# Side-chain swaps in a minibinder against the NLP1 PB1 domain

Target, the PB1 domain of Arabidopsis thaliana protein NLP1: AIKVKATFGEARIRFTLLPSWGFAELKQEIARRFNIDDISWFDLKYLDDDKEWVLLTCEADLVECIDIYRLTQTHTIKISLNEA

Starting minibinder, 69 residues: SAREEREEAERKFQITLIVFLRARAYHRRLIARGSSPGDIRDAHRAYMRRLGKLYRRLAAYRAAVARDQ

Predicted complex (target, then binder):
């Protein structure tokens, strides 16, 4: 199972990225957990294997994020939300 | 140490190469299955971004090899 930690300001949430989820489902869960009405106001970024925050904007970005997670055997995908 | 730096740079290059190859394969799969033009464009942009990182990782690896000489 792929574990996610998402950060929005001082708030932190943790959840499991389900195998059936794509990027839309990931955004919906994050929006639900943080009570965000319109997530399009925020940039989502994931923390890569260089510890750089990389924009997460589409399905292809999520595929890359998951590939890096699996290849580096990290415990948790880290996502941040910041105003665009 | 210089040797440890070279080994780490090599590992990072190898990971980036694998990620690039998989991203390119994903883009090719979307084309083959007739995915939307938007999805194909997004996948192309993603693997091109990863290609750029691959070149940077190769340069970093070559520099680390030189320092380990």
């Amino acid at each position: 199972a792929i574990k996610v930690k998402a950060t929005f300001g001082e708030a932190r949430i943790r959840f499991t990225l389900l195998p059936s989820w794509g990027f839309a489902e990931l955004k919906q869960e994050i929006a639900r957990r943080f009570n965000i009405d319109d997530i399009s106001w925020f940039d989502l970024k994931y923390l890569d294997d260089d510890k750089e925050w990389v924009l997460l904007t589409c399905e292809a970005d999520l595929v890359e994020c998951i590939d890096i997670y699996r290849l580096t055997q990290t415990h948790t995908i880290k996502i941040s939300l910041n105003e665009a | 140490s210089a040797r440890e730096e070279r080994e780490e740079a090599e590992r990072k290059f190898q990971i980036t190469l694998i990620v690039f190859l998989r991203a390119r394969a994903y883009h090719r799969r979307l084309i083959a299955r007739g995915s939307s033009p938007g999805d194909i464009r997004d996948a192309h942009r993603a693997y091109m971004r990863r290609l750029g990182k691959l070149y940077r990782r190769l340069a970093a690896y070559r520099a680390a090899v030189a320092r380990d000489q």

The site was largely acidic. A target helix presented Asp61, Glu64 and Asp67 among Ala60, Val63, Ile68, Leu71 and Thr72, with target Cys58 and the acidic stretch Asp48 to Asp50 nearby. Binder helix 1 lay against the nonpolar side chains, while helix 2 supplied most of the salt bridges. All structures, and every gain, loss or lack of change described here, were estimated by computation rather than measured. Below, target residues are labeled as such; all others belong to the binder.

## 1. Arg22Leu + Tyr26Phe + Asp42Phe

Arg22Leu + Tyr26Phe + Asp42Phe was predicted to be neutral, and the start remained the running best. Leu22 still rested on target Asp67 but could not form arginine's salt bridge. Phe26 kept target Ala60 and Val63 covered, and Phe42 stayed against target Cys58. New salt bridges from Arg50 to target Asp48 and Asp49 may have offset the lost pairing.

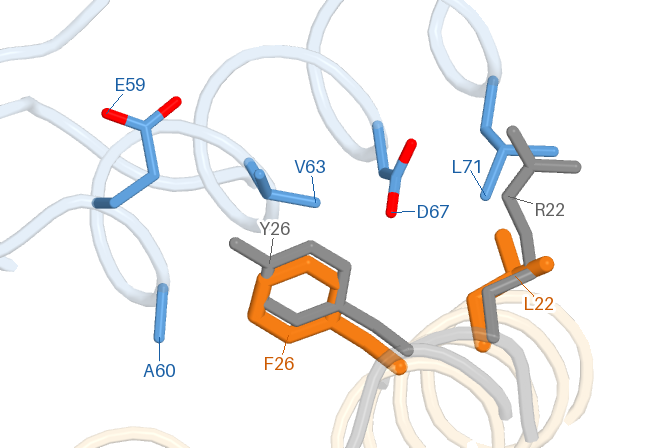
Tyr26Phe and Arg22Leu are shown with old side chains in gray, new ones in orange, and target residues including Ala60, Val63 and Asp67 in blue. Only one of the repeated predictions is pictured each time, with dashes for its possible hydrogen bonds; only those that persist from model to model count as bonds in the text.

## 2. Ile15His

Ile15His ranked worse than the start. On helix 1, Ile15 had packed against target Thr72, whereas histidine only grazed target Asp49. Arg22 also traded its salt bridge with target Asp67 for contact with target Leu71. The polar ring probably fitted this edge of the site less well than an aliphatic chain.

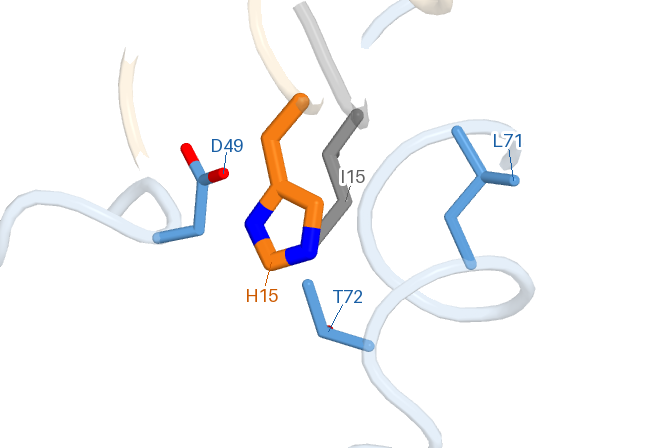
Ile15His is shown beside target Asp49, Leu71 and Thr72.

## 3. Ile18Gln + Val19Leu + Arg33Ala

With Ile18Gln + Val19Leu + Arg33Ala, predicted affinity increased greatly, and this mutant became the running best. Val19 had touched target Glu64 and Ile68; the longer leucine spanned target Asp67, Ile68 and Leu71. Gln18 largely withdrew from target Leu71, which Arg22 now reached, and Arg50 gained a salt bridge to target Asp49. Position 33 had no stable contact in either form. Better nonpolar coverage by Leu19 was the likeliest explanation, although the swap was not tested alone.

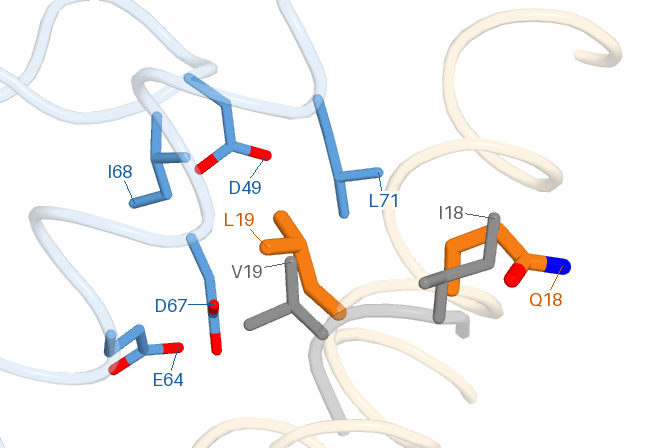
Val19Leu and Ile18Gln appear with target Glu64, Asp67, Ile68 and Leu71.

## 4. Leu19Glu + Arg49Asn + Arg50His

Leu19Glu + Arg49Asn + Arg50His was computed to be highly unfavorable. The mutant could not be placed reliably, so only the old contacts were informative. Arg49 had paired with target Asp61 and Glu64, and Arg50 with target Asp49 and Glu64. Removing these positive charges while putting a carboxylate in place of Leu19 plausibly left the binder mismatched to an acidic surface.

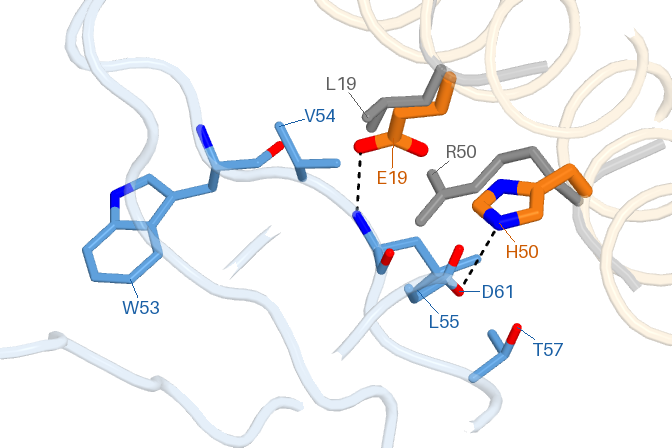
Leu19Glu and Arg50His are drawn with the old binder overlaid on the new pose, near target Trp53, Val54 and Asp61.

## 5. Ile15His + Leu19Trp + Arg22Leu

Predicted affinity decreased sharply for Ile15His + Leu19Trp + Arg22Leu, and its position on the target was uncertain. Tryptophan may have been too bulky for the space Leu19 occupied beside target Ile68 and Leu71. However, Ile15His had already ranked worse alone, and Leu22 could not pair with target Asp67, so no single cause was established.

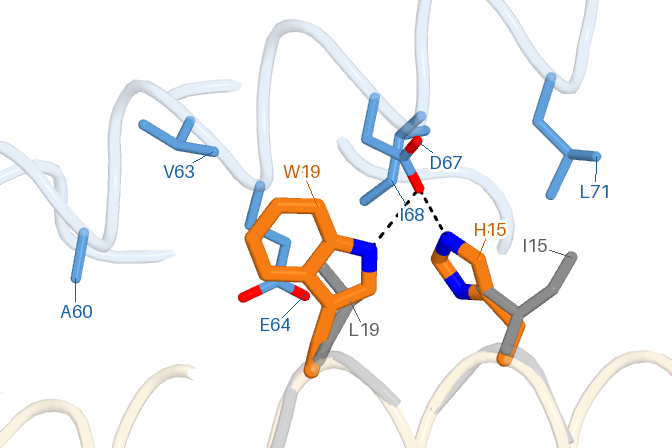
Leu19Trp and Ile15His are shown near target Glu64, Ile68 and Leu71, with the old binder superimposed on the new pose.

## 6. Leu19Val + Tyr26Arg + Arg67Ala

Leu19Val + Tyr26Arg + Arg67Ala was predicted to impair binding. Valine retained target Ile68 but fell short of target Asp67 and Leu71. Arg26 kept target Val63 and lost target Ala60, while position 67 remained outside the interface. The reduced packing along helix 1 was consistent with a preference for leucine at position 19.

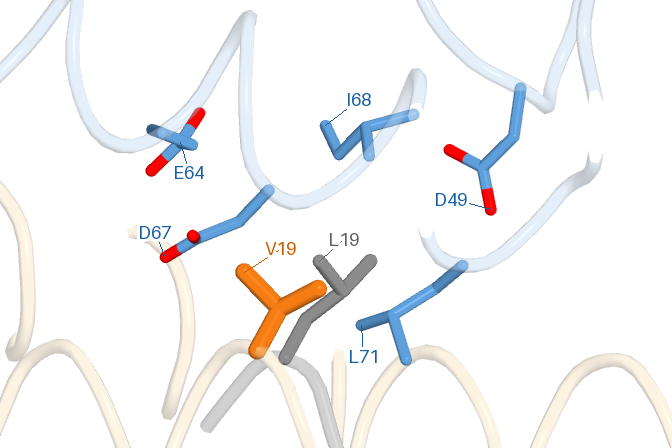
Leu19Val is shown against target Asp67, Ile68 and Leu71.

## 7. Gln18Tyr + Ala43Leu + Arg50Asn

The mutant Gln18Tyr + Ala43Leu + Arg50Asn ranked far worse than the running best. The binder shifted, with Tyr18 lying on target Leu71 and both Leu19 and Arg22 losing that contact. Asn50 offered a hydrogen bond to target Glu64 in place of arginine's salt bridges, and Leu43, like alanine, only brushed target Ala60. The larger side chains may have displaced helix 1 from its earlier packing.

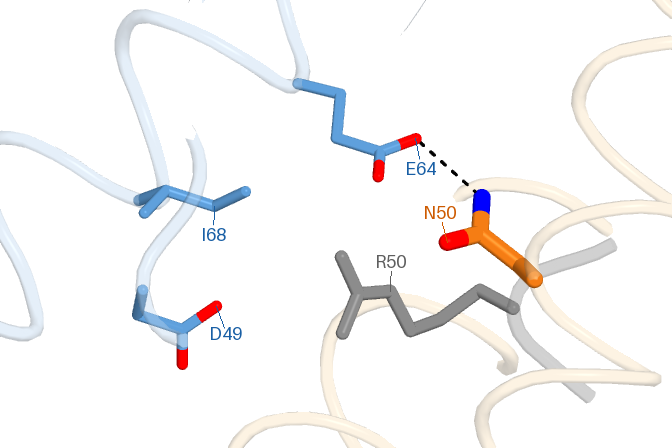
Arg50Asn appears with target Asp49, Glu64 and Ile68.

## 8. Gln18Ile + Arg45Tyr + Lys53Phe

Gln18Ile + Arg45Tyr + Lys53Phe was predicted to be strongly deleterious. On helix 2, Lys53 had formed salt bridges with target Asp48, Asp49 and Asp50; phenylalanine merely skimmed target Asp48 and Glu64. Tyr45 lost arginine's light contact with target Thr57 and Cys58, and Ile18 settled on target Leu71 as Arg22 left it. Depriving the aspartate cluster of its lysine probably contributed, despite new bridges from Arg56 and Arg57.

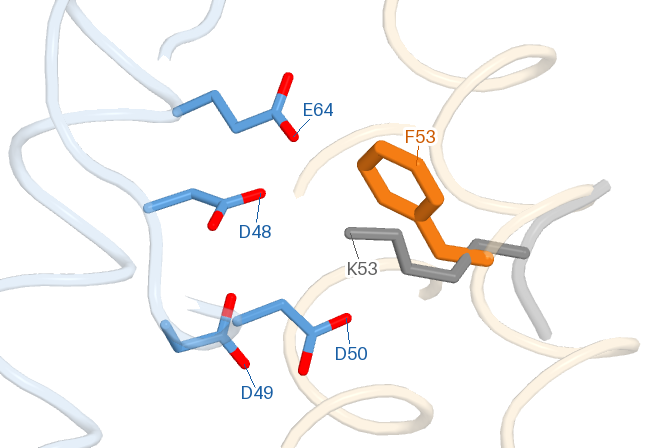
Lys53Phe is drawn with target Asp48, Asp49, Asp50 and Glu64.

## 9. Ile15Thr + Leu19His + Arg57His

Ile15Thr + Leu19His + Arg57His brought a large decrease in predicted affinity. His19 still met target Ile68 and Leu71, but no longer target Asp67, and Thr15 made only marginal contact. His57 replaced a salt bridge to target Asp50 with a hydrogen bond, while Lys53 lost its pairing with target Asp49. A polar ring on the nonpolar patch and less positive charge at the loop could both have been costly.

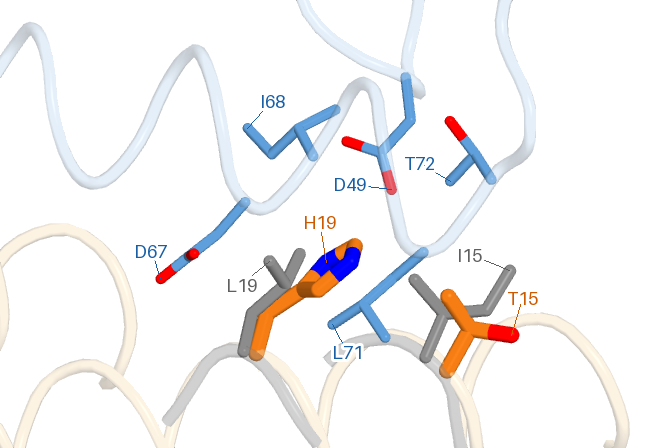
Leu19His and Ile15Thr are shown with target Asp49, Ile68, Leu71 and Thr72.

## 10. Gln18Met + Leu19His + Tyr26Glu

Gln18Met + Leu19His + Tyr26Glu ranked far worse and yielded no dependable model of the complex. Leu19 had covered target Ile68 and Leu71, and Tyr26 target Ala60 and Val63. Making both positions more polar, with added negative charge, presumably undermined helix 1 packing, but there were no trustworthy new contacts to confirm this.

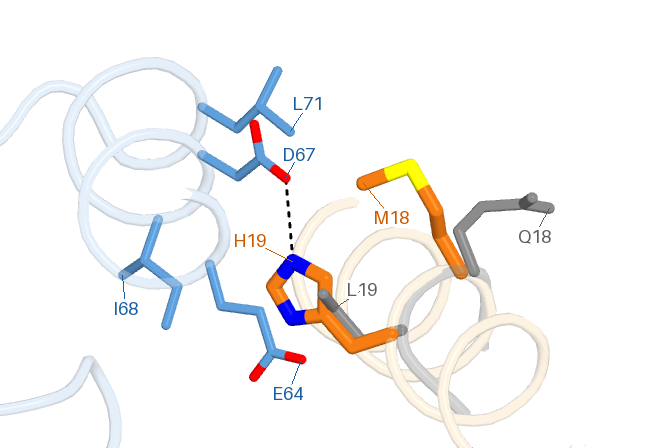
Leu19His and Gln18Met appear near target Asp67, Ile68 and Leu71, with the old binder laid over the new pose.

## 11. Arg50Leu

Arg50Leu left predicted affinity essentially unchanged, and the running best stood. Leucine gave up salt bridges to target Asp49 and Glu64 and instead lay against that glutamate. Elsewhere, Lys12 gained a bridge to target Asp50, while Arg49 and Lys53 lost pairings. Acidic side chains also have nonpolar methylene groups, and packing there may have compensated for the missing charge.

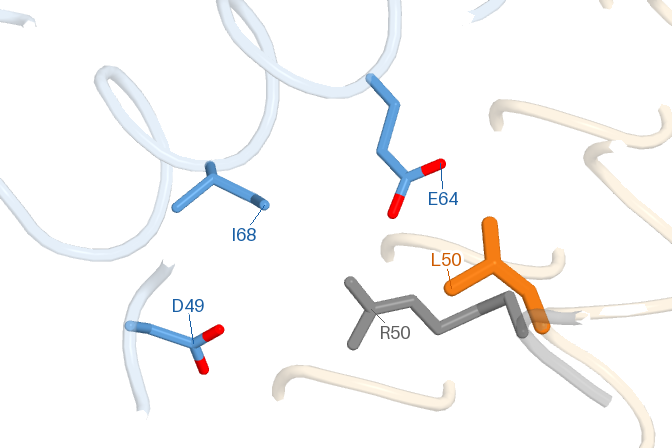
Arg50Leu is shown beside target Asp49, Glu64 and Ile68.

## 12. Arg22His

Arg22His was computed to be unfavorable. Histidine preserved packing with target Asp67 and Leu71 but lacked the salt bridge to the aspartate, and Arg49 lost its bridge to target Glu64. Because the neutral first mutant had also lacked the position 22 bridge, that loss did not fully explain the result.

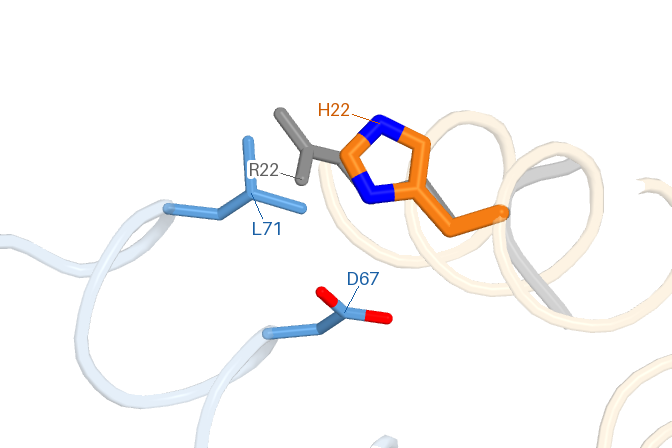
Arg22His is drawn next to target Asp67 and Leu71.

## 13. Ile15Leu + Ala46Val + Arg50Leu

Ile15Leu + Ala46Val + Arg50Leu was predicted to improve binding slightly and became the running best. Whereas Ile15 had by now only grazed target Thr72, Leu15 fitted against target Asp49, Leu71 and Thr72. Val46 extended alanine's faint contact with target Ala60 into packing across target Ala60, Asp61 and Glu64. Leu50 again lay on target Glu64, Arg49 lost its salt bridges, and Arg45 paired with target Asp61. Since Arg50Leu alone had been neutral, the gain probably involved position 15, position 46 or both.

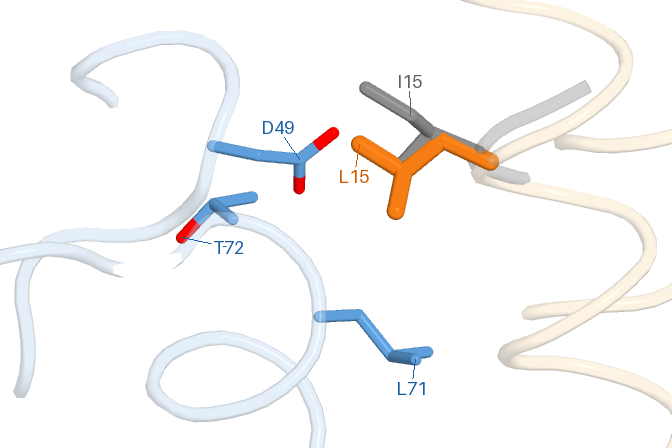
Ile15Leu appears with target Asp49, Leu71 and Thr72.

## 14. Tyr47Gln

Tyr47Gln was predicted to be neutral and was not retained. Neither side chain at this helix 2 position engaged the target consistently. Arg49 regained its bridge to target Glu64 as Arg45 lost its own to target Asp61, apparently an even exchange.

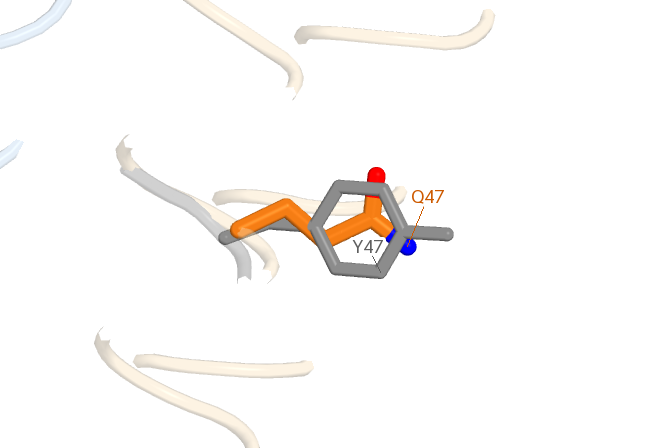
Tyr47Gln is shown with no target residue close enough to draw.

## 15. Gln18Val + Arg22Asp + Asp42Gly

Gln18Val + Arg22Asp + Asp42Gly ranked about level with the running best and did not replace it. Asp22 stayed against target Asp67, turning a salt bridge into a close approach of like charges, and Gly42 kept little contact with target Cys58. Val18 packed against target Leu71, while Arg45 and Arg49 gained polar contacts. These additions may have masked the expected repulsion.

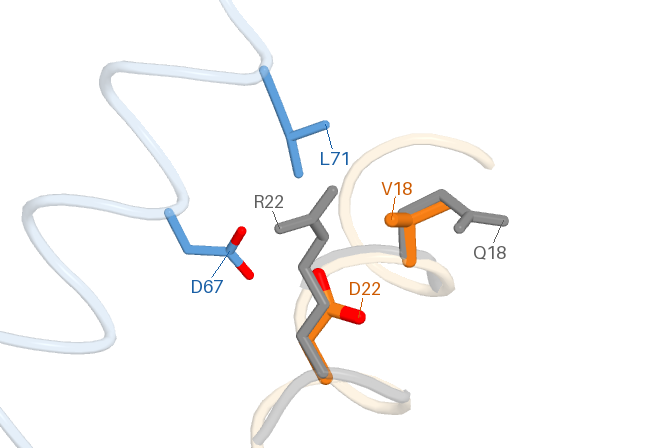
Arg22Asp and Gln18Val are drawn with target Asp67 and Leu71.

## 16. Phe20Leu + Tyr26Arg + Gly52Ala

Predicted affinity hardly moved with Phe20Leu + Tyr26Arg + Gly52Ala, and the swaps were not carried forward. Positions 20 and 52 stayed clear of the target. Arg26 covered target Ala60 and Val63 as tyrosine had, presumably through its aliphatic stem, suggesting that an aromatic ring was not essential there.

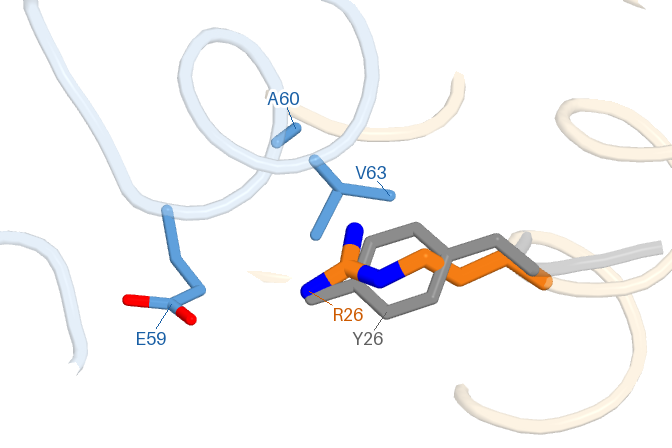
Tyr26Arg is shown near target Glu59, Ala60 and Val63.

## 17. Arg57Lys

Arg57Lys was predicted to be slightly beneficial and joined the running best. Both side chains formed a salt bridge from helix 2 to target Asp50, so the contacts did not explain the small gain.

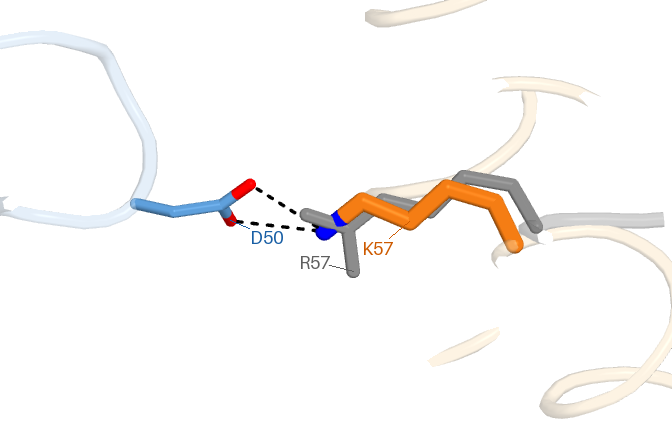
Arg57Lys appears beside target Asp50.

## The best design and what the predictions favored

Mutant 17 ranked best overall: SAREEREEAERKFQLTLQLFLRARAYHRRLIAAGSSPGDIRDAHRVYMRLLGKLYRKLAAYRAAVARDQ

It carried Ile15Leu + Ile18Gln + Val19Leu + Arg33Ala + Ala46Val + Arg50Leu + Arg57Lys, ranked far better than the start, and had a confidently predicted interface.

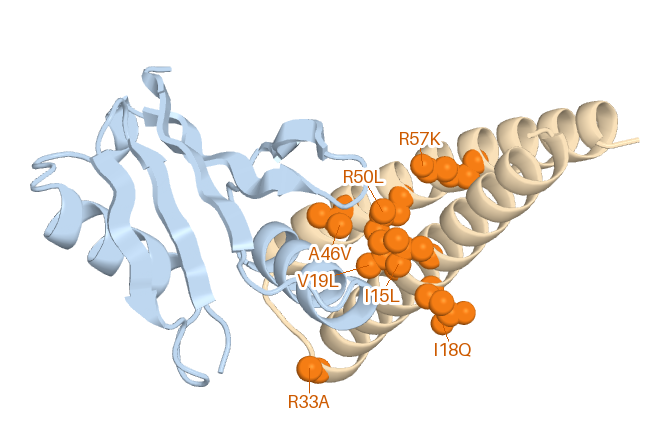
The whole final complex is shown with the target in pale blue, the binder in pale orange, and side chains that differ from the start as orange spheres.

The predictions favored aliphatic packing along the target helix. Leu15 and Leu19 covered the area around target Ile68, Leu71 and Thr72, while Val46 and Leu50 covered that around target Ala60 and Glu64. At the target's Asp48 to Asp50 stretch, they favored positive charge, supplied by Lys53 and Lys57. Arg45 paired with target Asp61 and Arg22 with target Asp67, though some mutants lost these bridges without a net penalty. Position 26 tolerated tyrosine, phenylalanine or arginine where contact with both target Ala60 and Val63 survived, and position 42 was also permissive.

The predictions argued most directly against histidine at positions 15 and 22. Evidence from combined swaps also disfavored shorter, polar or very bulky replacements for Leu19, an aromatic residue in place of Lys53, and the joint removal of positive charge from positions 49 and 50.